# Tuning a helical minibinder against a halobacterial plasmid stabilization protein

The target is a plasmid stabilization system protein from Halobacteria. Its binding site combines an N-terminal strand, neighbouring helices with hydrophobic and acidic side chains, and a hairpin nearer the C terminus.

Target sequence: MPSSDDWTWAFTSQAADQFENLDAHVQDRIVSKLDEVVGSEWRDPDDFLEPLTGGPFSKLRVGQYRLACVLDRESSVLEVHRIEHRSGAYTADD

Starting binder, 66 residues: PSKFRELLKDKLRVYKKYRPESREPIEDLMELVEGISDEDAKEVMKAINRMDAEEIREFIEELRRR

Structure prediction before any mutation:
């Protein structure tokens, strides 16, 4: 049974700092995507995420950016921990 | 135990910039965060995404009575 009827998103301090430094149009795209992920009742937020090898993080793709996220299922919070530009990250996709 | 209060502080900092027409009630809410329970902070995080400035003001008044 899906348990995502009241998901929300939140930024850690690091992600909030990174977000504030982005151009406004990138900010709009990121928030729109986060709202889509937490508002999509028929898809678990996991369906939008790509698990990262070797850690608890998953990636959420937003245009040329990747958000490193953690799902807190007990509280139904999608925690955004980092925001990375694809071209600024090395291409060892790795 | 202040996980949701810390998350709420960072969300409100972002929200203030992202939603300038709600800046005033968001700033008021930021001052309130230190005095609300973690359970109330979680409720705020879930509700605020769907509120306009007037709704946030009403919610602040209710929180102050708790």
């Amino acid at each position: 049974m899906p348990s995502s009827d009241d998901w929300t998103w939140a930024f850690t301090s690091q992600a909030a700092d990174q977000f504030e430094n982005l151009d406004a149009h990138v900010q709009d795209r990121i928030v729109s995507k986060l709202d889509e992920v937490v508002g999509s009742e028929w898809r678990d937020p996991d369906d939008f995420l790509e698990p990262l090898t070797g850690g608890p993080f998953s990636k959420l793709r937003v245009g040329q950016y990747r958000l490193a996220c953690v799902l807190d299922r007990e509280s139904s919070v999608l925690e955004v921990h980092r925001i990375e530009h694809r071209s600024g990250a090395y291409t060892a996709d790795d | 135990p202040s996980k949701f209060r810390e998350l709420l502080k960072d969300k409100l900092r972002v929200y203030k910039k992202y939603r300038p027409e709600s800046r005033e009630p968001i700033e008021d809410l930021m001052e309130l965060v230190e005095g609300i329970s973690d359970e109330d902070a979680k409720e705020v995080m879930k509700a605020i995404n769907r509120m306009d400035a007037e709704e946030i003001r009403e919610f602040i008044e209710e929180l102050r009575r708790r």

Binder helix 1 runs from the target hairpin (D72 to E79), across the strand (T8 to F11), to the helical surface (S13 to V31). Binder helix 3 lies alongside, near target D6, T8 and S75.

All structures and outcomes here are computed, with each verdict resting on a model's assessment of the interface and none on an experiment. Each mutant is built on, and compared with, the best design so far, called the parent. Replacements are always in the binder.

## Helix 1 and the scaffold behind it

D10N, in the middle of helix 1, is predicted to be beneficial. The aspartate rests against target S13, hydrogen bonding to its side chain and backbone. The asparagine keeps the side-chain bond, bonds to the backbone of target F11 and touches A16. An amide can donate hydrogen bonds as well as accept them, which probably suits this exposed backbone. Elsewhere, binder E6 and R50 gain bonds to target S13 and D35, respectively, while binder M45 loses its backbone bond to target T8. This mutant becomes the parent.

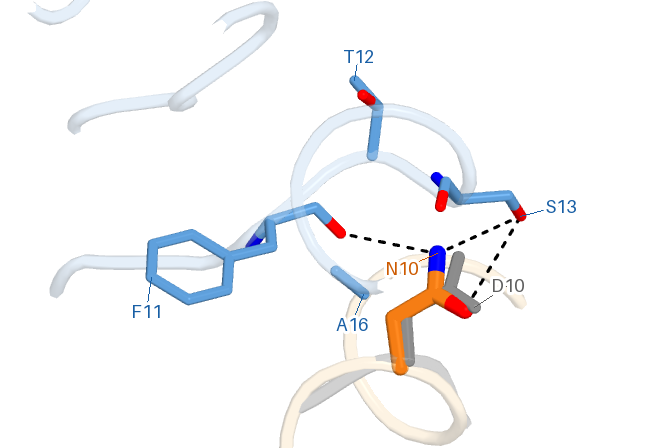
D10N beside target F11, T12, S13 and A16, with the old side chain gray, the new one orange and target residues blue. The close-ups each come from a single predicted structure, whose polar contacts are dashed; the text follows the consensus of the predictions, so the two can differ.

D28E, in helix 2, is predicted to be neutral. Neither acid makes a lasting contact with the target, and the charge is unchanged. The parent stays.

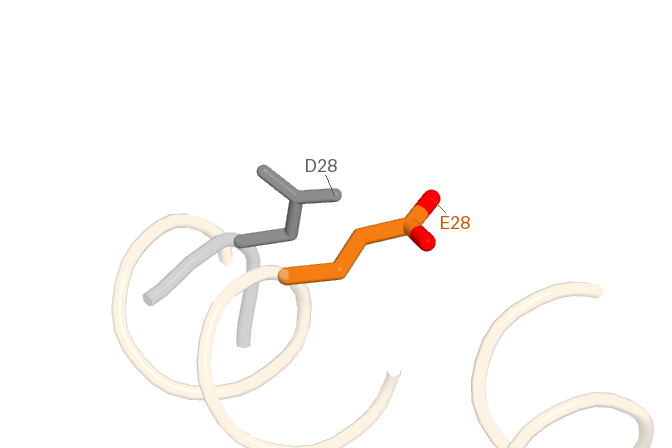
Binder D28E, with no target residue near enough to draw.

No change in affinity is expected from K3R, early in helix 1, so the lysine is kept. Both side chains form salt bridges with target D72 and E79, suggesting that these acids care more about charge than shape.

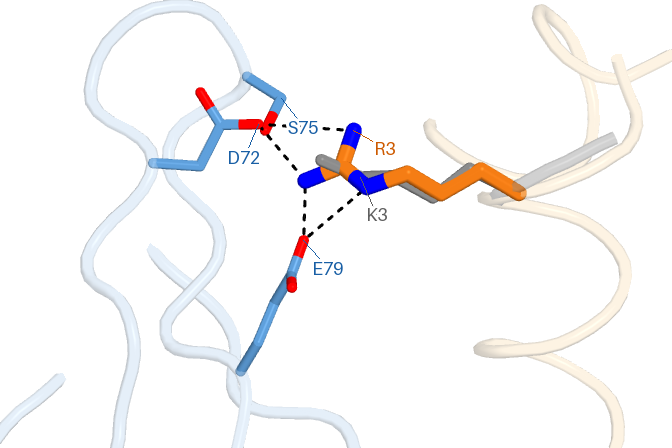
K3R with target D72, S75 and E79.

## Where the strand meets the hairpin

M45Y, in helix 3, is predicted to be strongly deleterious. Methionine lies against target T8, whereas with tyrosine the binder cannot be placed reliably, leaving no contacts to interpret. A rigid ring may not fit where a flexible chain does.

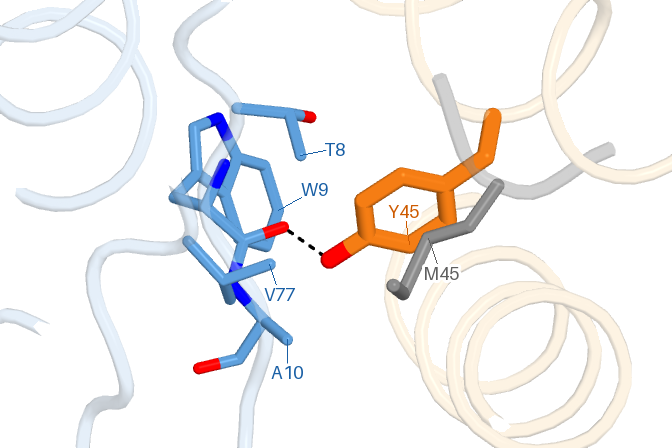
M45Y with target T8, W9, A10 and V77.

Together, F4Y and M45Q are expected to reduce affinity. In helix 1, Y4 keeps the phenylalanine's contact with target S75 and adds hydrogen bonds to D72 and S75. Q45 still meets target T8, but with a more polar side chain. Binder K46 and R50 lose their respective bonds to the target backbone at S75 and D35. This mutant alone cannot show which replacement is responsible.

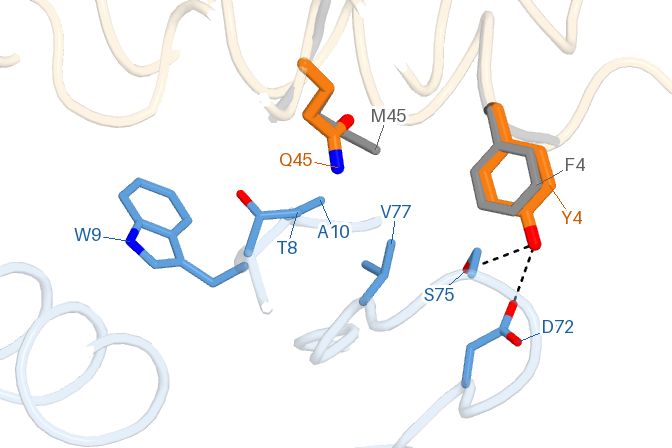
F4Y and M45Q with target T8, W9, A10, D72, S75 and V77.

Pairing N10Q with K46S is predicted to be deleterious. Q10 touches target F11, S13 and A16 but lacks the asparagine's hydrogen bonds. In helix 3, the lysine bonds to the backbone of target D6 and S75 and lies against T8 and S76, while the short serine only grazes T8. Either loss could account for the result.

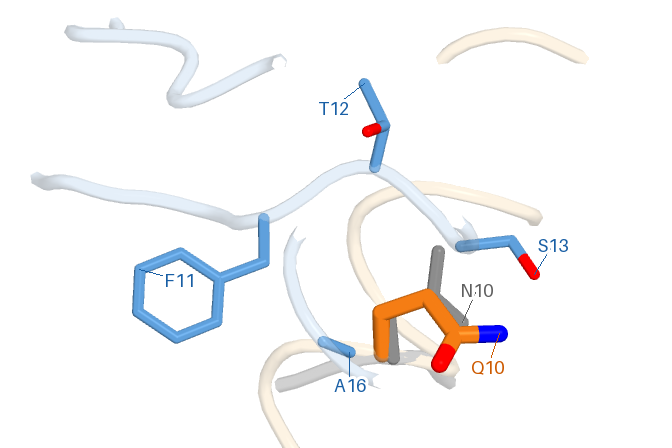
N10Q with target F11, T12, S13 and A16.

F4Y alone comes out neutral in the prediction and is not kept. The hydroxyl again bonds to target D72 and S75, but binder E6, K42 and M45 lose contacts with target S13, S75 and T8, respectively, perhaps offsetting the gain. This points to M45Q as the likely liability in the earlier pair.

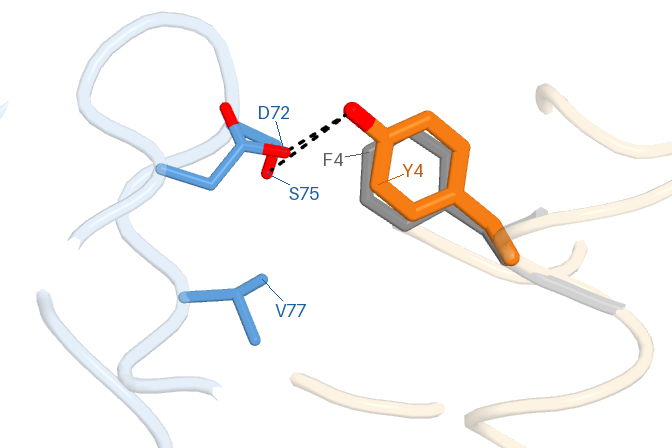
F4Y with target D72, S75 and V77.

## The outer surface and the rim

For K16R in helix 1 with E58R in helix 4, the predicted effect is neutral. Neither position engages the target before or after, which may be why even a charge reversal is tolerated. The parent is unchanged.

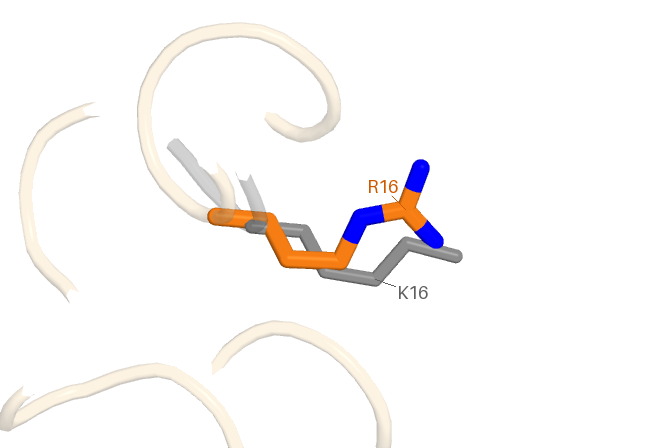
K16R, with no target residue within drawing range.

F4Y combined with R50N is expected to leave affinity about where it is, and neither is adopted. Y4 makes the same hairpin bonds as before. In helix 3, N50 only brushes target D35, whose backbone the arginine hydrogen bonds to, so that bond appears dispensable.

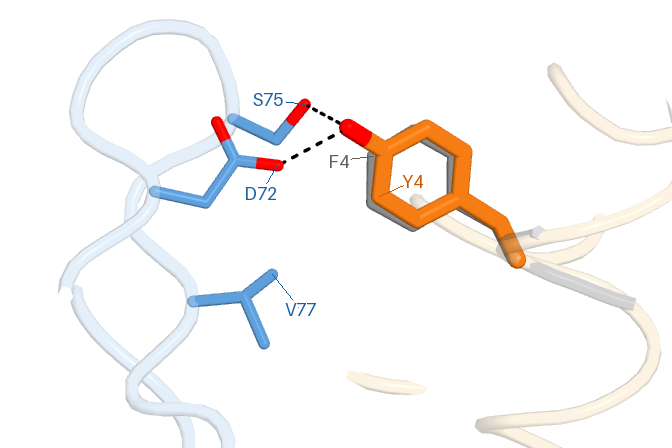
F4Y, from the pair with R50N, beside target D72, S75 and V77.

## The hydrophobic patch and the strand backbone

K3T with V14M, both in helix 1, is predicted to be deleterious. Threonine gives up the salt bridges to target D72 and E79. Methionine keeps the valine's contacts with target F11, A16 and F19 and extends to E20. Lost charge pairing and crowding of the patch are both plausible causes, and they cannot be separated here.

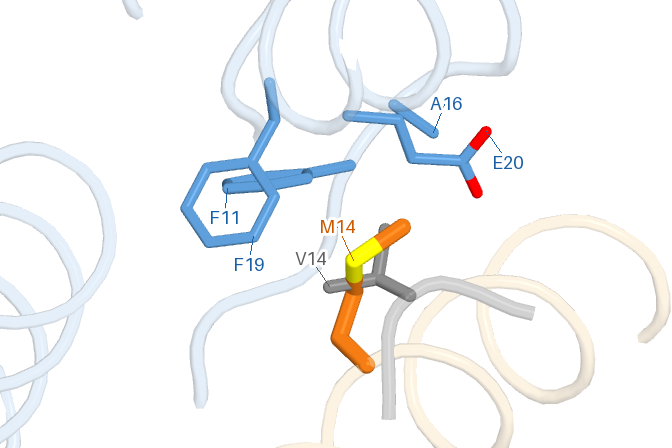
V14M with target F11, A16, F19 and E20.

K11Q with K16R is expected to enhance affinity. The lysine at position 11 hydrogen bonds to the backbone of target W9. Glutamine bonds to the backbone of both W9 and F11 and settles against W9 and A10, as befits an amide, whose donor and acceptor can pair with a strand edge. Binder N49 also gains a bond to the target W9 backbone, although binder Y18, M45 and R50 give up contacts. R16 stays clear of the target. The visible changes centre on Q11, but neither replacement is tested alone. Both join N10 in the new parent.

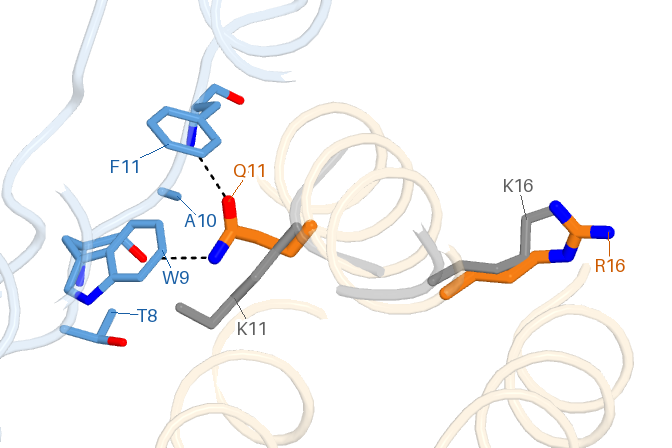
K11Q and K16R, with target T8, W9, A10 and F11.

With R50Y, predicted affinity falls sharply. In this parent the arginine bonds to the backbone of target W7. Tyrosine scarcely reaches W7, and binder Y18 loses its hydrogen bond to target D28. Since asparagine is tolerated here in the previous parent, the bulky ring may matter more than the missing arginine.

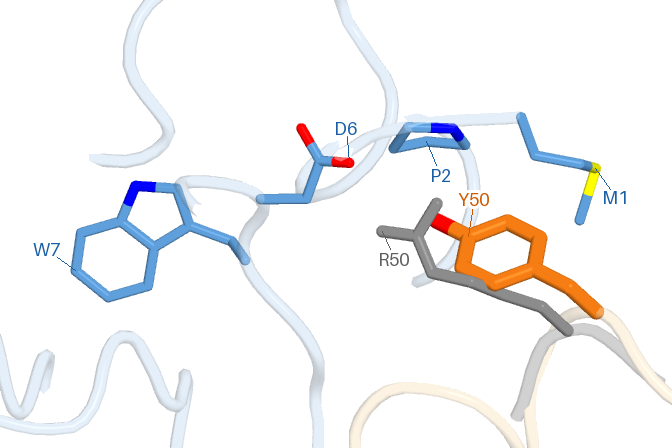
R50Y with target M1, P2, D6 and W7.

F4L together with the reversion Q11K is predicted to be deleterious. Leucine touches target S75 as phenylalanine does. The lysine bonds to target T8 and the W9 backbone but loses F11 and A10, and binder N49 lets go of the W9 backbone. This fits a preference for glutamine at position 11, though F4L may contribute.

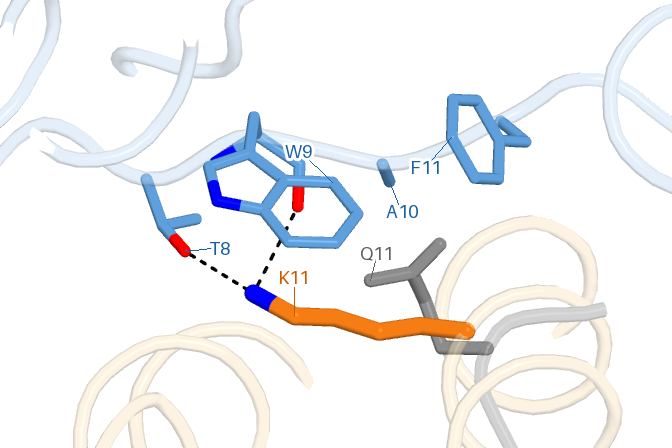
Q11K with target T8, W9, A10 and F11.

V14H is expected to reduce affinity greatly. Histidine still meets target F11 and F19 but trades A16 for W9. Binder R13 loses its salt bridges to target D17 and E20, and the hydrogen bond from binder Y18 moves from target D28 to Q27. A larger, polar ring probably sits poorly on this hydrophobic patch and displaces its neighbours.

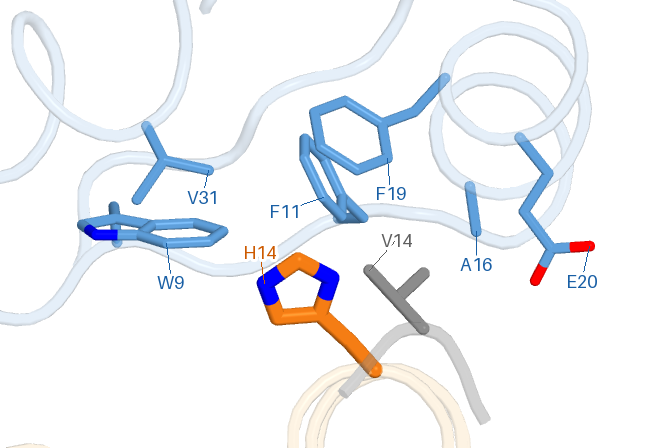
V14H with target W9, F11, A16, F19, E20 and V31.

## The periphery of helix 1

The prediction for K9L is strongly deleterious. Neither side chain has a persistent target contact, yet binder Q11 loses its hold on target A10 and the F11 backbone, and binder Y18 exchanges its hydrogen bond to target D28 for simple packing. The effect looks indirect, perhaps through a change in how helix 1 sits.

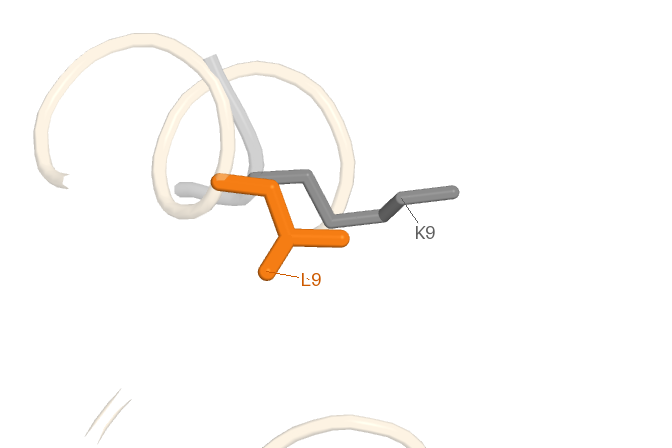
K9L, with no target residue close enough to show.

P1S, at the binder's N terminus, is predicted to be beneficial and is carried forward. Neither proline nor serine engages the target steadily, so the contacts do not explain the gain.

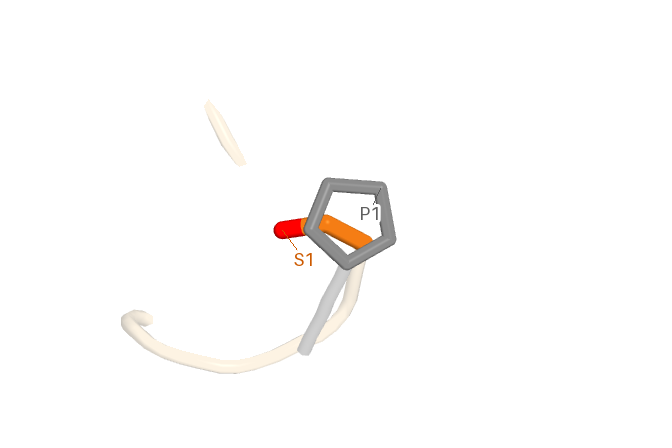
P1S, with no target residue near enough to draw.

## The interface as a whole

The best design carries P1S, D10N, K11Q and K16R, and its predicted interface is confidently modelled and far better than that of the starting binder.

Final sequence: SSKFRELLKNQLRVYRKYRPESREPIEDLMELVEGISDEDAKEVMKAINRMDAEEIREFIEELRRR

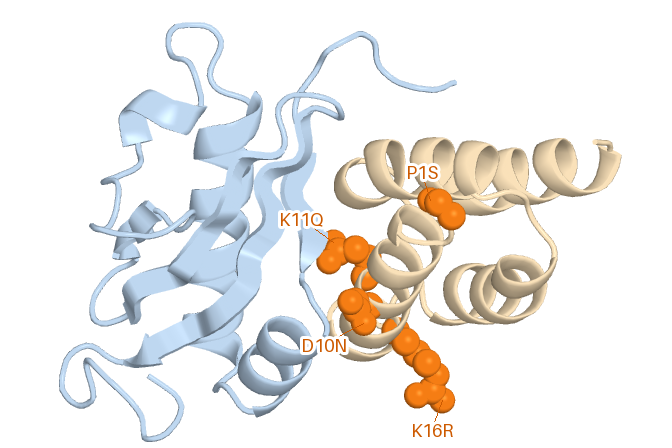
The final complex, with the target pale blue, the binder pale orange and the side chains that differ from the start as orange spheres.

The predictions favor a binder that satisfies the backbone of the target's N-terminal strand with amides. Binder N10 and Q11 bond to the target F11 backbone, and binder N49 to target T8 and the W9 backbone. Next to these, they favor a compact hydrophobic residue at position 14, against target F11, A16 and F19. The aromatic binder residues Y15 and Y18 cover target W9 and the surface around F19 and V31, though neither is varied.

Positive charges flank this centre, with lysine or arginine at binder position 3 facing target D72 and E79, and binder R13, also not varied, facing target D17 and E20. On helix 3, the models favor keeping the flexible, nonpolar M45 against target T8 and V77, and the long K46 within reach of the target backbone at D6 and S75.

The replacements to avoid, on these predictions, are histidine at binder position 14, tyrosine at 45 or 50, leucine at 9 and probably glutamine at 45. Extra hydrogen bonds from position 4 bring no expected gain, while positions 1 and 9 show that residues with no steady partner on the target can still shift predicted affinity.